# Antibody Fv designs against a ChrR-like cupin

The target is a ChrR-like cupin domain-containing protein from Ilumatobacter.

Target sequence: MGYRSDMTDPETNTAAPTGWTFTDSGAVDWQPIAEKASMKVLGIADGKMIATFKFDAGYVGGVHHHEEPEFSYILEGSMTSQGVHMDAGHAYAAQTGTTHDDFRSETGCTLVSVFKIPG

Starting Fv, numbered sequentially along each chain: VH: QVQLVQSGAEVKKPGSSVKVSCKASGGTSKNYDISWVRQAPGQGLEYLGWINIKQQLTKYNEKFKGRVTITADKSTSTAYMELSSLRSEDTAVYYCARLQYFESDDEEYFDYWGQGTMVTVSS VL: DVVMTQSPLSLPVTLGQPASISCRSSQSQYYHGVPAQYYWFQQRPGQSPRRLIYKISNRDSGVPDRFSGSGSGTDFTLKISRVEAEDVGVYYCMQSLLFLATFGQGTKLEIK

Structure prediction before any mutation:
């Protein structure tokens, strides 16, 4: 039926407006960032990042503190965050000043996050 | 082997701008992340920012926000760092470098540094 | 912001003797459980920096065995078991996470 053109298609997009970037996640390679963890940087603006993360089955994250709000949306698979089980289509938002001390994926997951880059 | 070759030394007046180039040559055909680091005379290393040449994504040290602009031409594998509103405190050697930020199991991990570009800001 | 603090800032050493440089980060930073990474660089007089140690304790190719790195949490150490004349220079620790890097002030190693 109908198909959408990707606005970030390199063949048709010669320049982005000033202050904007457009990214096709399918054109970005996964980068390993730790054992059982990979990421794709999708965009950076005003000290914040939008990125896709992939966690392999059995991933257990360390503790981190939120200096600014963090937003995540589960694309595939499942995870547990702060004791709450989350599946594809579920999301969380964490306020500034909270601590993320329960972040794990028994079966693996992929998610999009928006967060402040450290520093 | 990868080499990073920078443009030559520059003498600038306060209030002007400088643009330093960094061309990557040798090695693989992959795009490279390029970081910019400076060192004032007799001082330590100071990080300015980073660019992913393939994605055209940048991250700046907030200390230099609004004064530094990092760009790249992926067809020539060349990164550029422009610093505006120059002051005497900006007198330094400016390095481009490829610094590995992510763990990789597939390739030998290396850092590469340009030769440095002296920028002198004097009235 | 992360601050990396080195000690000492000046290190005169007799040839053949050991040297030790400490580095402390003001905090560890993790996103989704991904730890910050820690590095040591050497800058010989008149040269660009070069990396010696990556991820706390791994020597780069071509770095002599007399260099070793260790540490955990926010405290890290570079050791030189027997200082040689070619080791003269300035040593920097660095923390990186998600494209942000922060250098320590540097430690100038000199032969006395």
């Amino acid at each position: 039926m109908g198909y959408r053109s990707d606005m970030t298609d390199p063949e048709t997009n010669t320049a982005a407006p000033t202050g904007w970037t457009f990214t096709d996640s399918g054109a970005v390679d996964w980068q390993p960032i730790a054992e059982k963890a990979s990421m794709k940087v999708l965009g950076i603006a005003d000290g914040k990042m939008i990125a896709t993360f992939k966690f392999d089955a059995g991933y257990v994250g360390g503790v981190h503190h939120h200096e600014e709000p963090e937003f995540s949306y589960i694309l595939e698979g499942s995870m547990t965050s702060q004791g709450v089980h989350m599946d594809a289509g579920h999301a969380y938002a964490a306020q500034t000043g909270t601590t993320h001390d329960d972040f794990r994926s028994e079966t693996g997951c992929t998610l999009v996050s928006v967060f402040k880059i450290p520093g | 082997q990868v080499q990073l070759v920078q443009s030559g030394a520059e003498v600038k007046k306060p209030g002007s701008s400088v643009k330093v180039s960094c061309k990557a040559s040798g090695g693989t055909s992959k795009n490279y992340d390029i970081s910019w680091v400076r060192q004032a005379p007799g001082q330590g290393l100071e990080y300015l920012g980073w660019i992913n040449i393939k994605q055209q994504l940048t991250k700046y040290n907030e200390k230099f926000k609004g004064r530094v602009t990092i760009t790249a031409d992926k067809s020539t594998s060349t990164a550029y760092m422009e610093l505006s509103s120059l002051r005497s405190e900006d007198t330094a050697v400016y390095y481009c470098a490829r610094l590995q930020y992510f763990e990789s199991d597939d390739e030998e991990y290396f850092d590469y540094w340009g030769q440095g570009t002296m920028v002198t800001v004097s009235s | 912001d992360v601050v990396m603090t080195q000690s000492p800032l000046s290190l005169p050493v007799t040839l053949g003797q050991p040297a030790s440089i400490s580095c402390r980060s003001s905090q560890s930073q993790y996103y989704h459980g991904v730890p910050a990474q820690y590095y040591w660089f050497q800058q010989r007089p008149g040269q660009s920096p070069r990396r010696l140690i990556y991820k706390i304790s791994n020597r780069d190719s071509g770095v002599p065995d007399r260099f070793s790195g260790s540490g955990s949490g926010t405290d890290f150490t570079l050791k030189i078991s027997r200082v040689e004349a070619e080791d003269v220079g300035v040593y920097y620790c660095m923390q990186s996470l998600l494209f942000l890097a922060t250098f320590g002030q540097g430690t100038k190693l000199e032969i006395k």

All structures and outcomes here are computed predictions, not measurements.

1. Heavy-chain K54W and L57M replace a salt bridge to target D29 and a leucine against target T21, V41 and G43. Predicted binding versus the starting incumbent: advantage to the incumbent. W54 finds no stable partner, while M57 trades target T21 for L42. Either loss could be responsible.

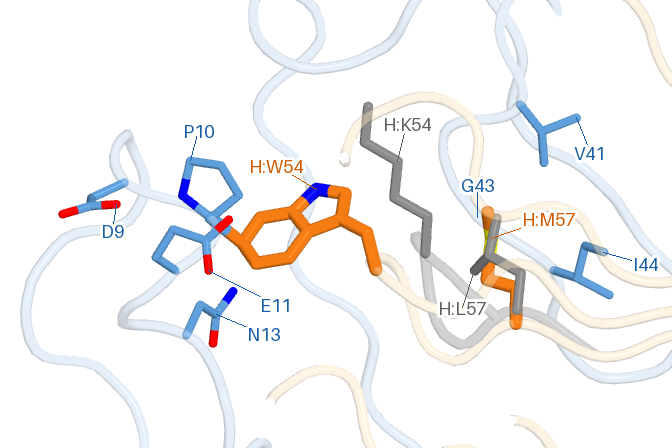
Heavy-chain K54W and L57M (old side chains gray, new orange), with target residues including P10, V41, G43 and I44 in blue. Each close-up shows one of several predicted models, with close polar atoms joined by dashes; a bond that most other predictions lack is treated as absent in the text.

2. Heavy-chain W50S and K54V alter a residue grazing target I44 and the lysine paired with target D29. My read of the prediction: probably no real difference in affinity. S50 makes no lasting contact and V54 only brushes target A27. The salt bridge seems dispensable, although new contacts elsewhere may compensate. Neither substitution is kept.

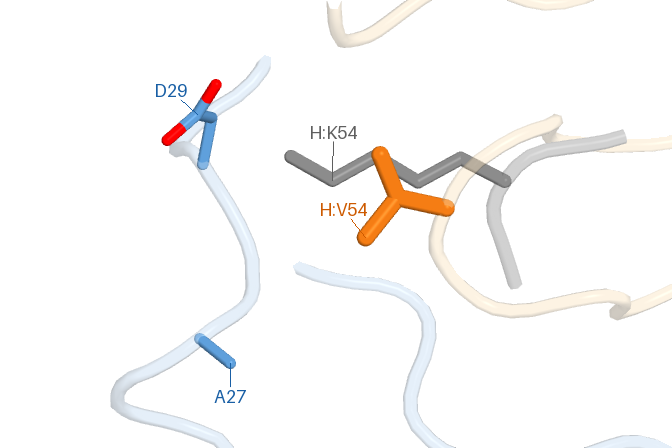
Heavy-chain K54V with target A27 and D29.

3. Heavy-chain E103L replaces a glutamate skimming target P32 through E35. Relative to the incumbent, this design is predicted to bind better, and it takes over. L103 only grazes target P32, while light-chain H32 gains a hydrogen bond to target E70 and heavy-chain K54 loses its salt bridge. Removing negative charge near target E35 while keeping side-chain bulk plausibly helps.

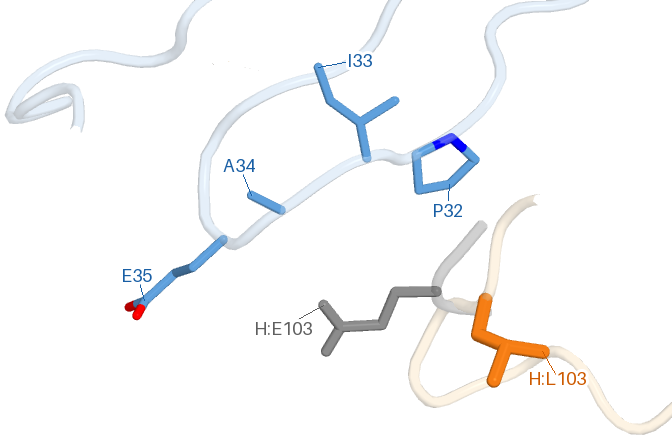
Heavy-chain E103L with target P32, I33, A34 and E35.

4. Heavy-chain L57T and F102M change the leucine on target T21, V41 and G43 and the ring on target Q31, I33 and M39. Model output: severely impaired binding, so the incumbent stays. T57 instead meets target I44, and M102 meets target P32 and I33. Disrupted hydrophobic packing at either site or both is the likely cost.

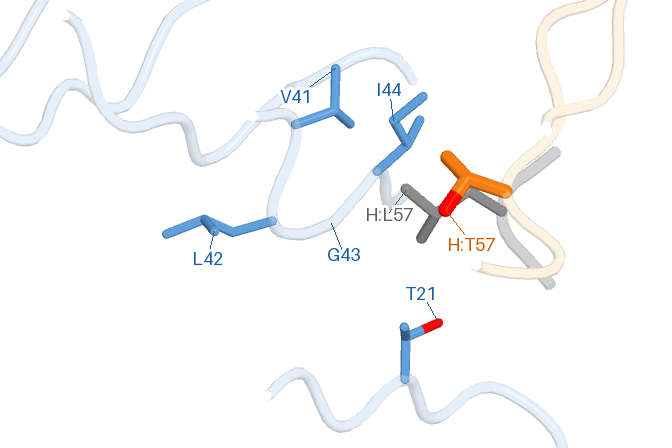
Heavy-chain L57T with target T21 and V41 through I44.

5. Heavy-chain E107I changes a residue without a stable partner, and light-chain V34E changes one against target I33 and F53. In predicted binding, the advantage goes to the incumbent. The pose shifts, I107 reaches target Q31, and E34 retains only target I33. A carboxylate probably suits this nonpolar patch poorly, though its effect is not isolated.

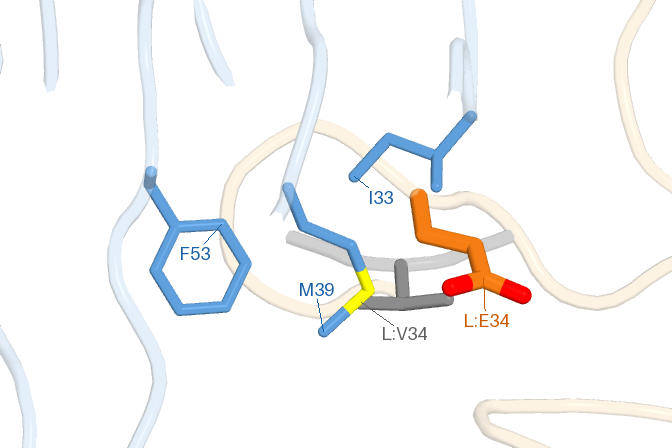
Light-chain V34E with target I33, M39 and F53.

6. Light-chain G33F and A36V replace a glycine lightly touching target I33, Y59 and H64 and an alanine with no persistent contact. My read of the model: probably a gain in affinity, and both carry forward. F33 nestles among target F53, F55, H64, H100, F103 and L111, while V36 stays unengaged. Filling this aromatic pocket is the likeliest explanation, but V36 could contribute indirectly.

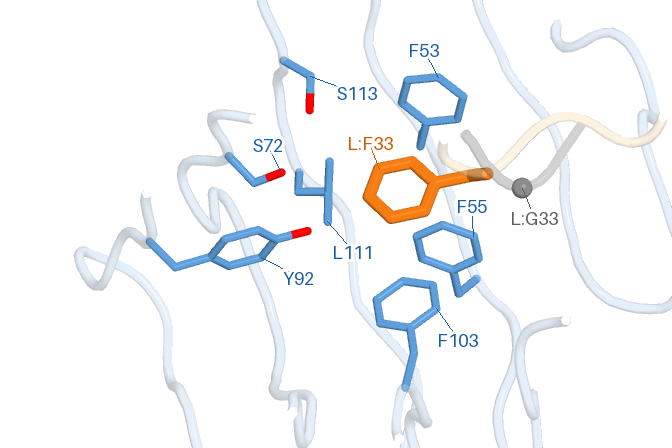
Light-chain G33F with target residues including F53, F55, F103 and L111.

7. Heavy-chain L103M and E108D alter a leucine that rests on target I33 and shares a backbone hydrogen bond with target P32, plus an unengaged glutamate. Relative to the incumbent, predicted binding is about the same, and neither is kept. M103 preserves both interactions and adds target A34, while D108 stays free. Methionine appears an adequate hydrophobic stand-in.

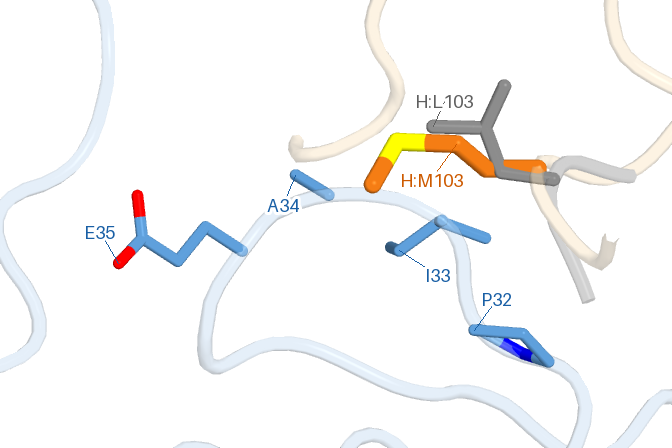
Heavy-chain L103M with target P32 through E35.

8. Heavy-chain L57W and light-chain L98Y enlarge two leucines, the first on target T21, V41 and G43, the second on target M39, M49, I117 and P118. Model output: essentially unaltered binding, so the incumbent stands. W57 adds target T23 and L42, and Y98 adds target F115. Lost hydrogen bonds to target V41 and P32 may offset the extra packing.

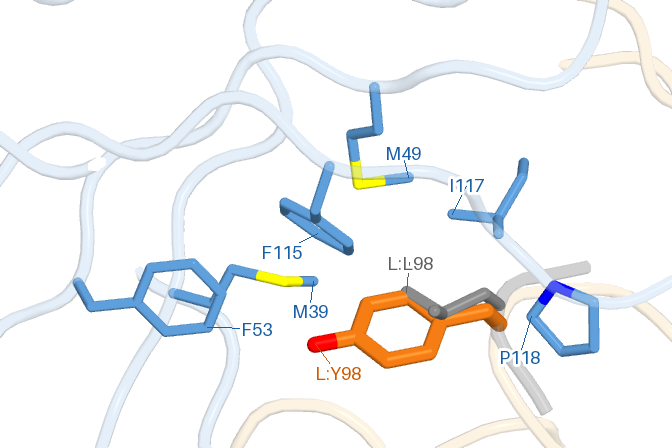
Light-chain L98Y with target M39, M49, F53, F115, I117 and P118.

9. Heavy-chain T58S and S104F change residues that respectively graze target I44 and lean on target P32. Predicted binding versus the incumbent: advantage to the incumbent. S58 still grazes target I44, and F104 extends to target A34 and E35. Heavy-chain L103, however, loses its backbone bond and its contact with target I33, suggesting that the ring displaces its neighbor.

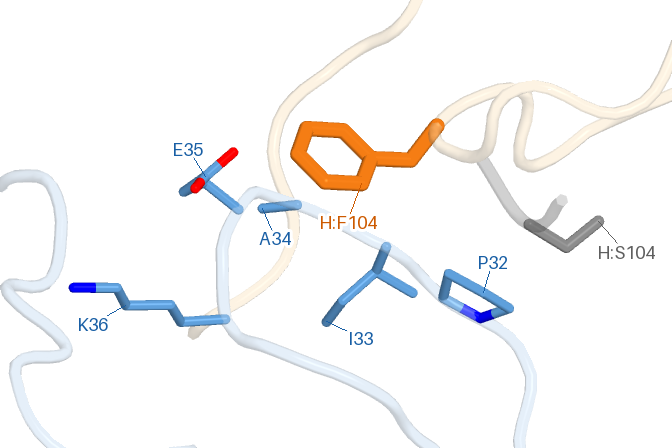
Heavy-chain S104F with target P32 through K36, the old binder overlaid on the new pose.

10. Light-chain P35E and L97V replace a proline against target I33 and A34 and a leucine against target P118. My read of the computation: probably a gain in affinity, making this the incumbent. Light-chain E35 keeps target A34 and forms a backbone hydrogen bond with target I33, while V97 scarcely reaches target P118. Replacing proline frees a backbone NH, which may explain the gain, although neither substitution is tested alone.

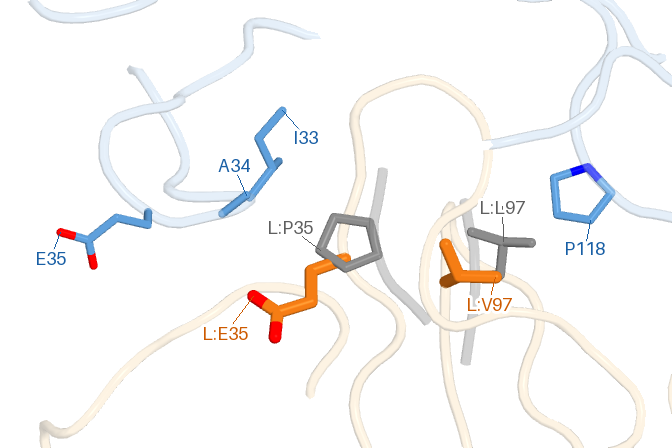
Light-chain P35E and L97V with target I33, A34, E35 and P118.

11. Heavy-chain L103G removes a leucine lying along target P32, I33 and A34, and light-chain S28G removes a serine without lasting contacts. Relative to the incumbent, this design is expected to bind worse. G103 loses the backbone bond to target P32 and only brushes it, while G28 stays unengaged. Lost packing and looser loops are plausible causes.

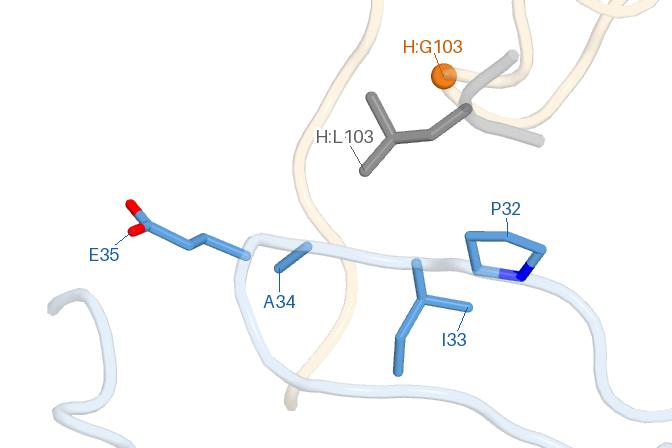
Heavy-chain L103G with target P32 through E35.

12. Heavy-chain F102I and light-chain F99V replace rings, the first on target Q31, I33 and M39, the second on target V41 and M49. Model output: impaired binding. I102 merely skims target Q31, M39 and V41, and V99 loses stable contact. These smaller, branched side chains apparently cannot span the same surface.

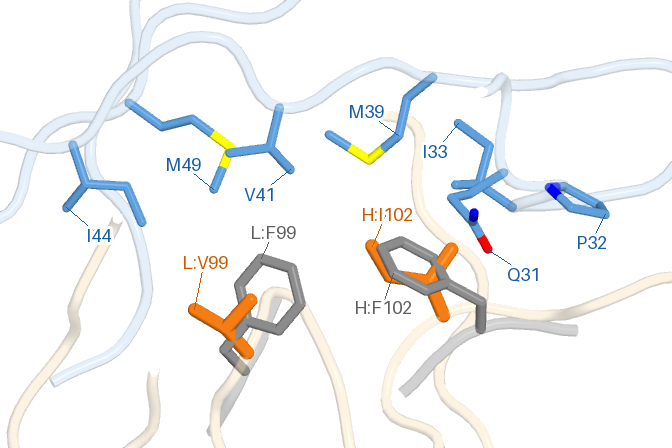
Heavy-chain F102I and light-chain F99V with target residues including Q31, I33, M39, V41 and M49.

13. Heavy-chain Q55W and F102L alter a glutamine hydrogen-bonded to the target V41 backbone and the ring on target Q31, I33 and M39. In predicted binding, the incumbent has the advantage. W55 rests on target V41 without that bond, L102 retains only target I33, and heavy-chain L57 loses target V41 and G43. Crowding by tryptophan, the missing phenyl ring, or both may be responsible.

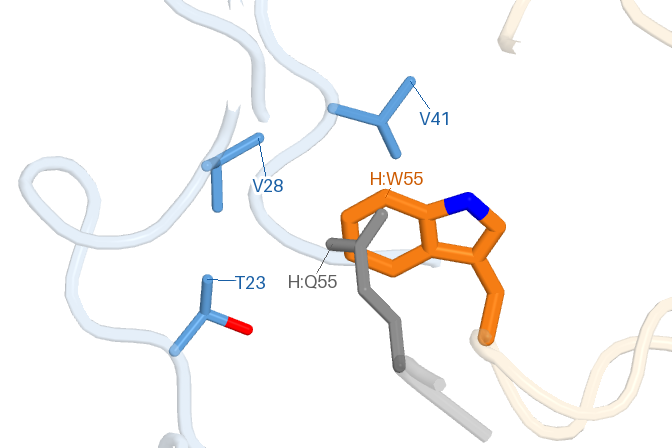
Heavy-chain Q55W with target T23, V28 and V41.

14. Light-chain Y30N and E35D shorten a tyrosine on target G62 and the glutamate engaging target I33 and A34. My read of the prediction: probably a loss in affinity. N30 only grazes target G62 and H64, while D35 preserves the glutamate's interactions. Heavy-chain L103 also loses its hold on target P32 and A34, which may matter, though the contacts do not reveal why it lets go.

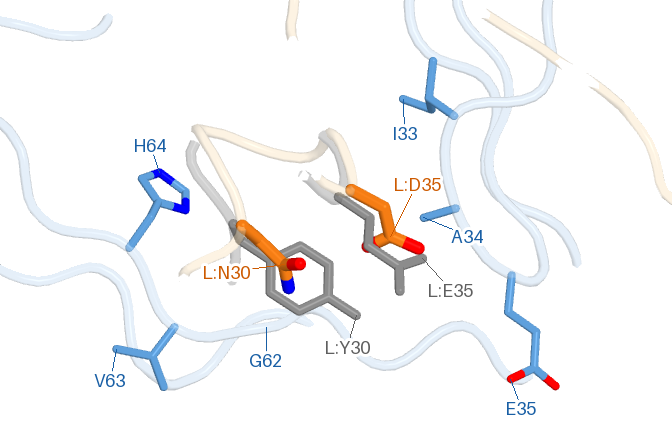
Light-chain Y30N and E35D with target I33 through E35 and G62 through H64.

The best overall is design 10, carrying heavy-chain E103L and light-chain G33F, P35E, A36V and L97V. It is predicted to bind far better than the start, with a confidently modelled interface.

Final Fv: VH: QVQLVQSGAEVKKPGSSVKVSCKASGGTSKNYDISWVRQAPGQGLEYLGWINIKQQLTKYNEKFKGRVTITADKSTSTAYMELSSLRSEDTAVYYCARLQYFLSDDEEYFDYWGQGTMVTVSS VL: DVVMTQSPLSLPVTLGQPASISCRSSQSQYYHFVEVQYYWFQQRPGQSPRRLIYKISNRDSGVPDRFSGSGSGTDFTLKISRVEAEDVGVYYCMQSVLFLATFGQGTKLEIK

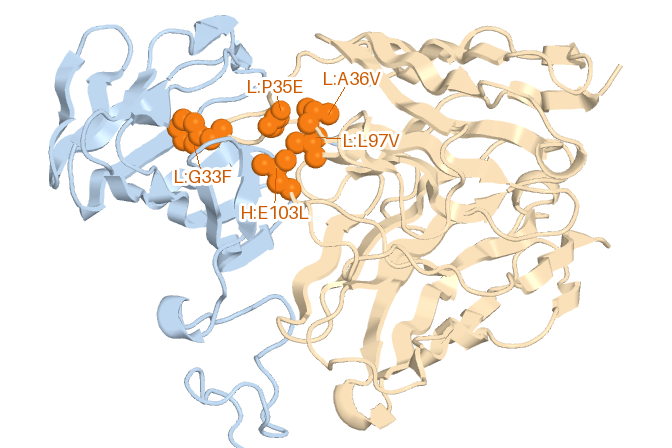
The final complex, with the target pale blue, the binder pale orange and side chains differing from the start as orange spheres.

On the light chain, the predictions favor phenylalanine at 33 in the target's aromatic pocket, beside H32, which hydrogen-bonds to target E70 and S113. They also favor a nonpolar residue at light-chain 34 and a backbone free to pair with target I33 at light-chain 35, where the best design has glutamate. Light-chain Y31, L98 and L100 cover the region around target P118, and light-chain F99 covers target V41 and M49.

On the heavy chain, they favor leucine or methionine at 103, phenylalanine at 102, a sizeable hydrophobic residue at 57 and a hydrogen-bonding glutamine at 55.

They disfavor glutamate or glycine at heavy-chain 103, a bulky ring at heavy-chain 104, an acid at light-chain 34, and smaller side chains at heavy-chain 102 or light-chain 30 and 99. Apart from E103L, these preferences rest on paired substitutions or modelled contacts. Extra packing brings no predicted benefit in the designs that give up backbone pairing with target P32.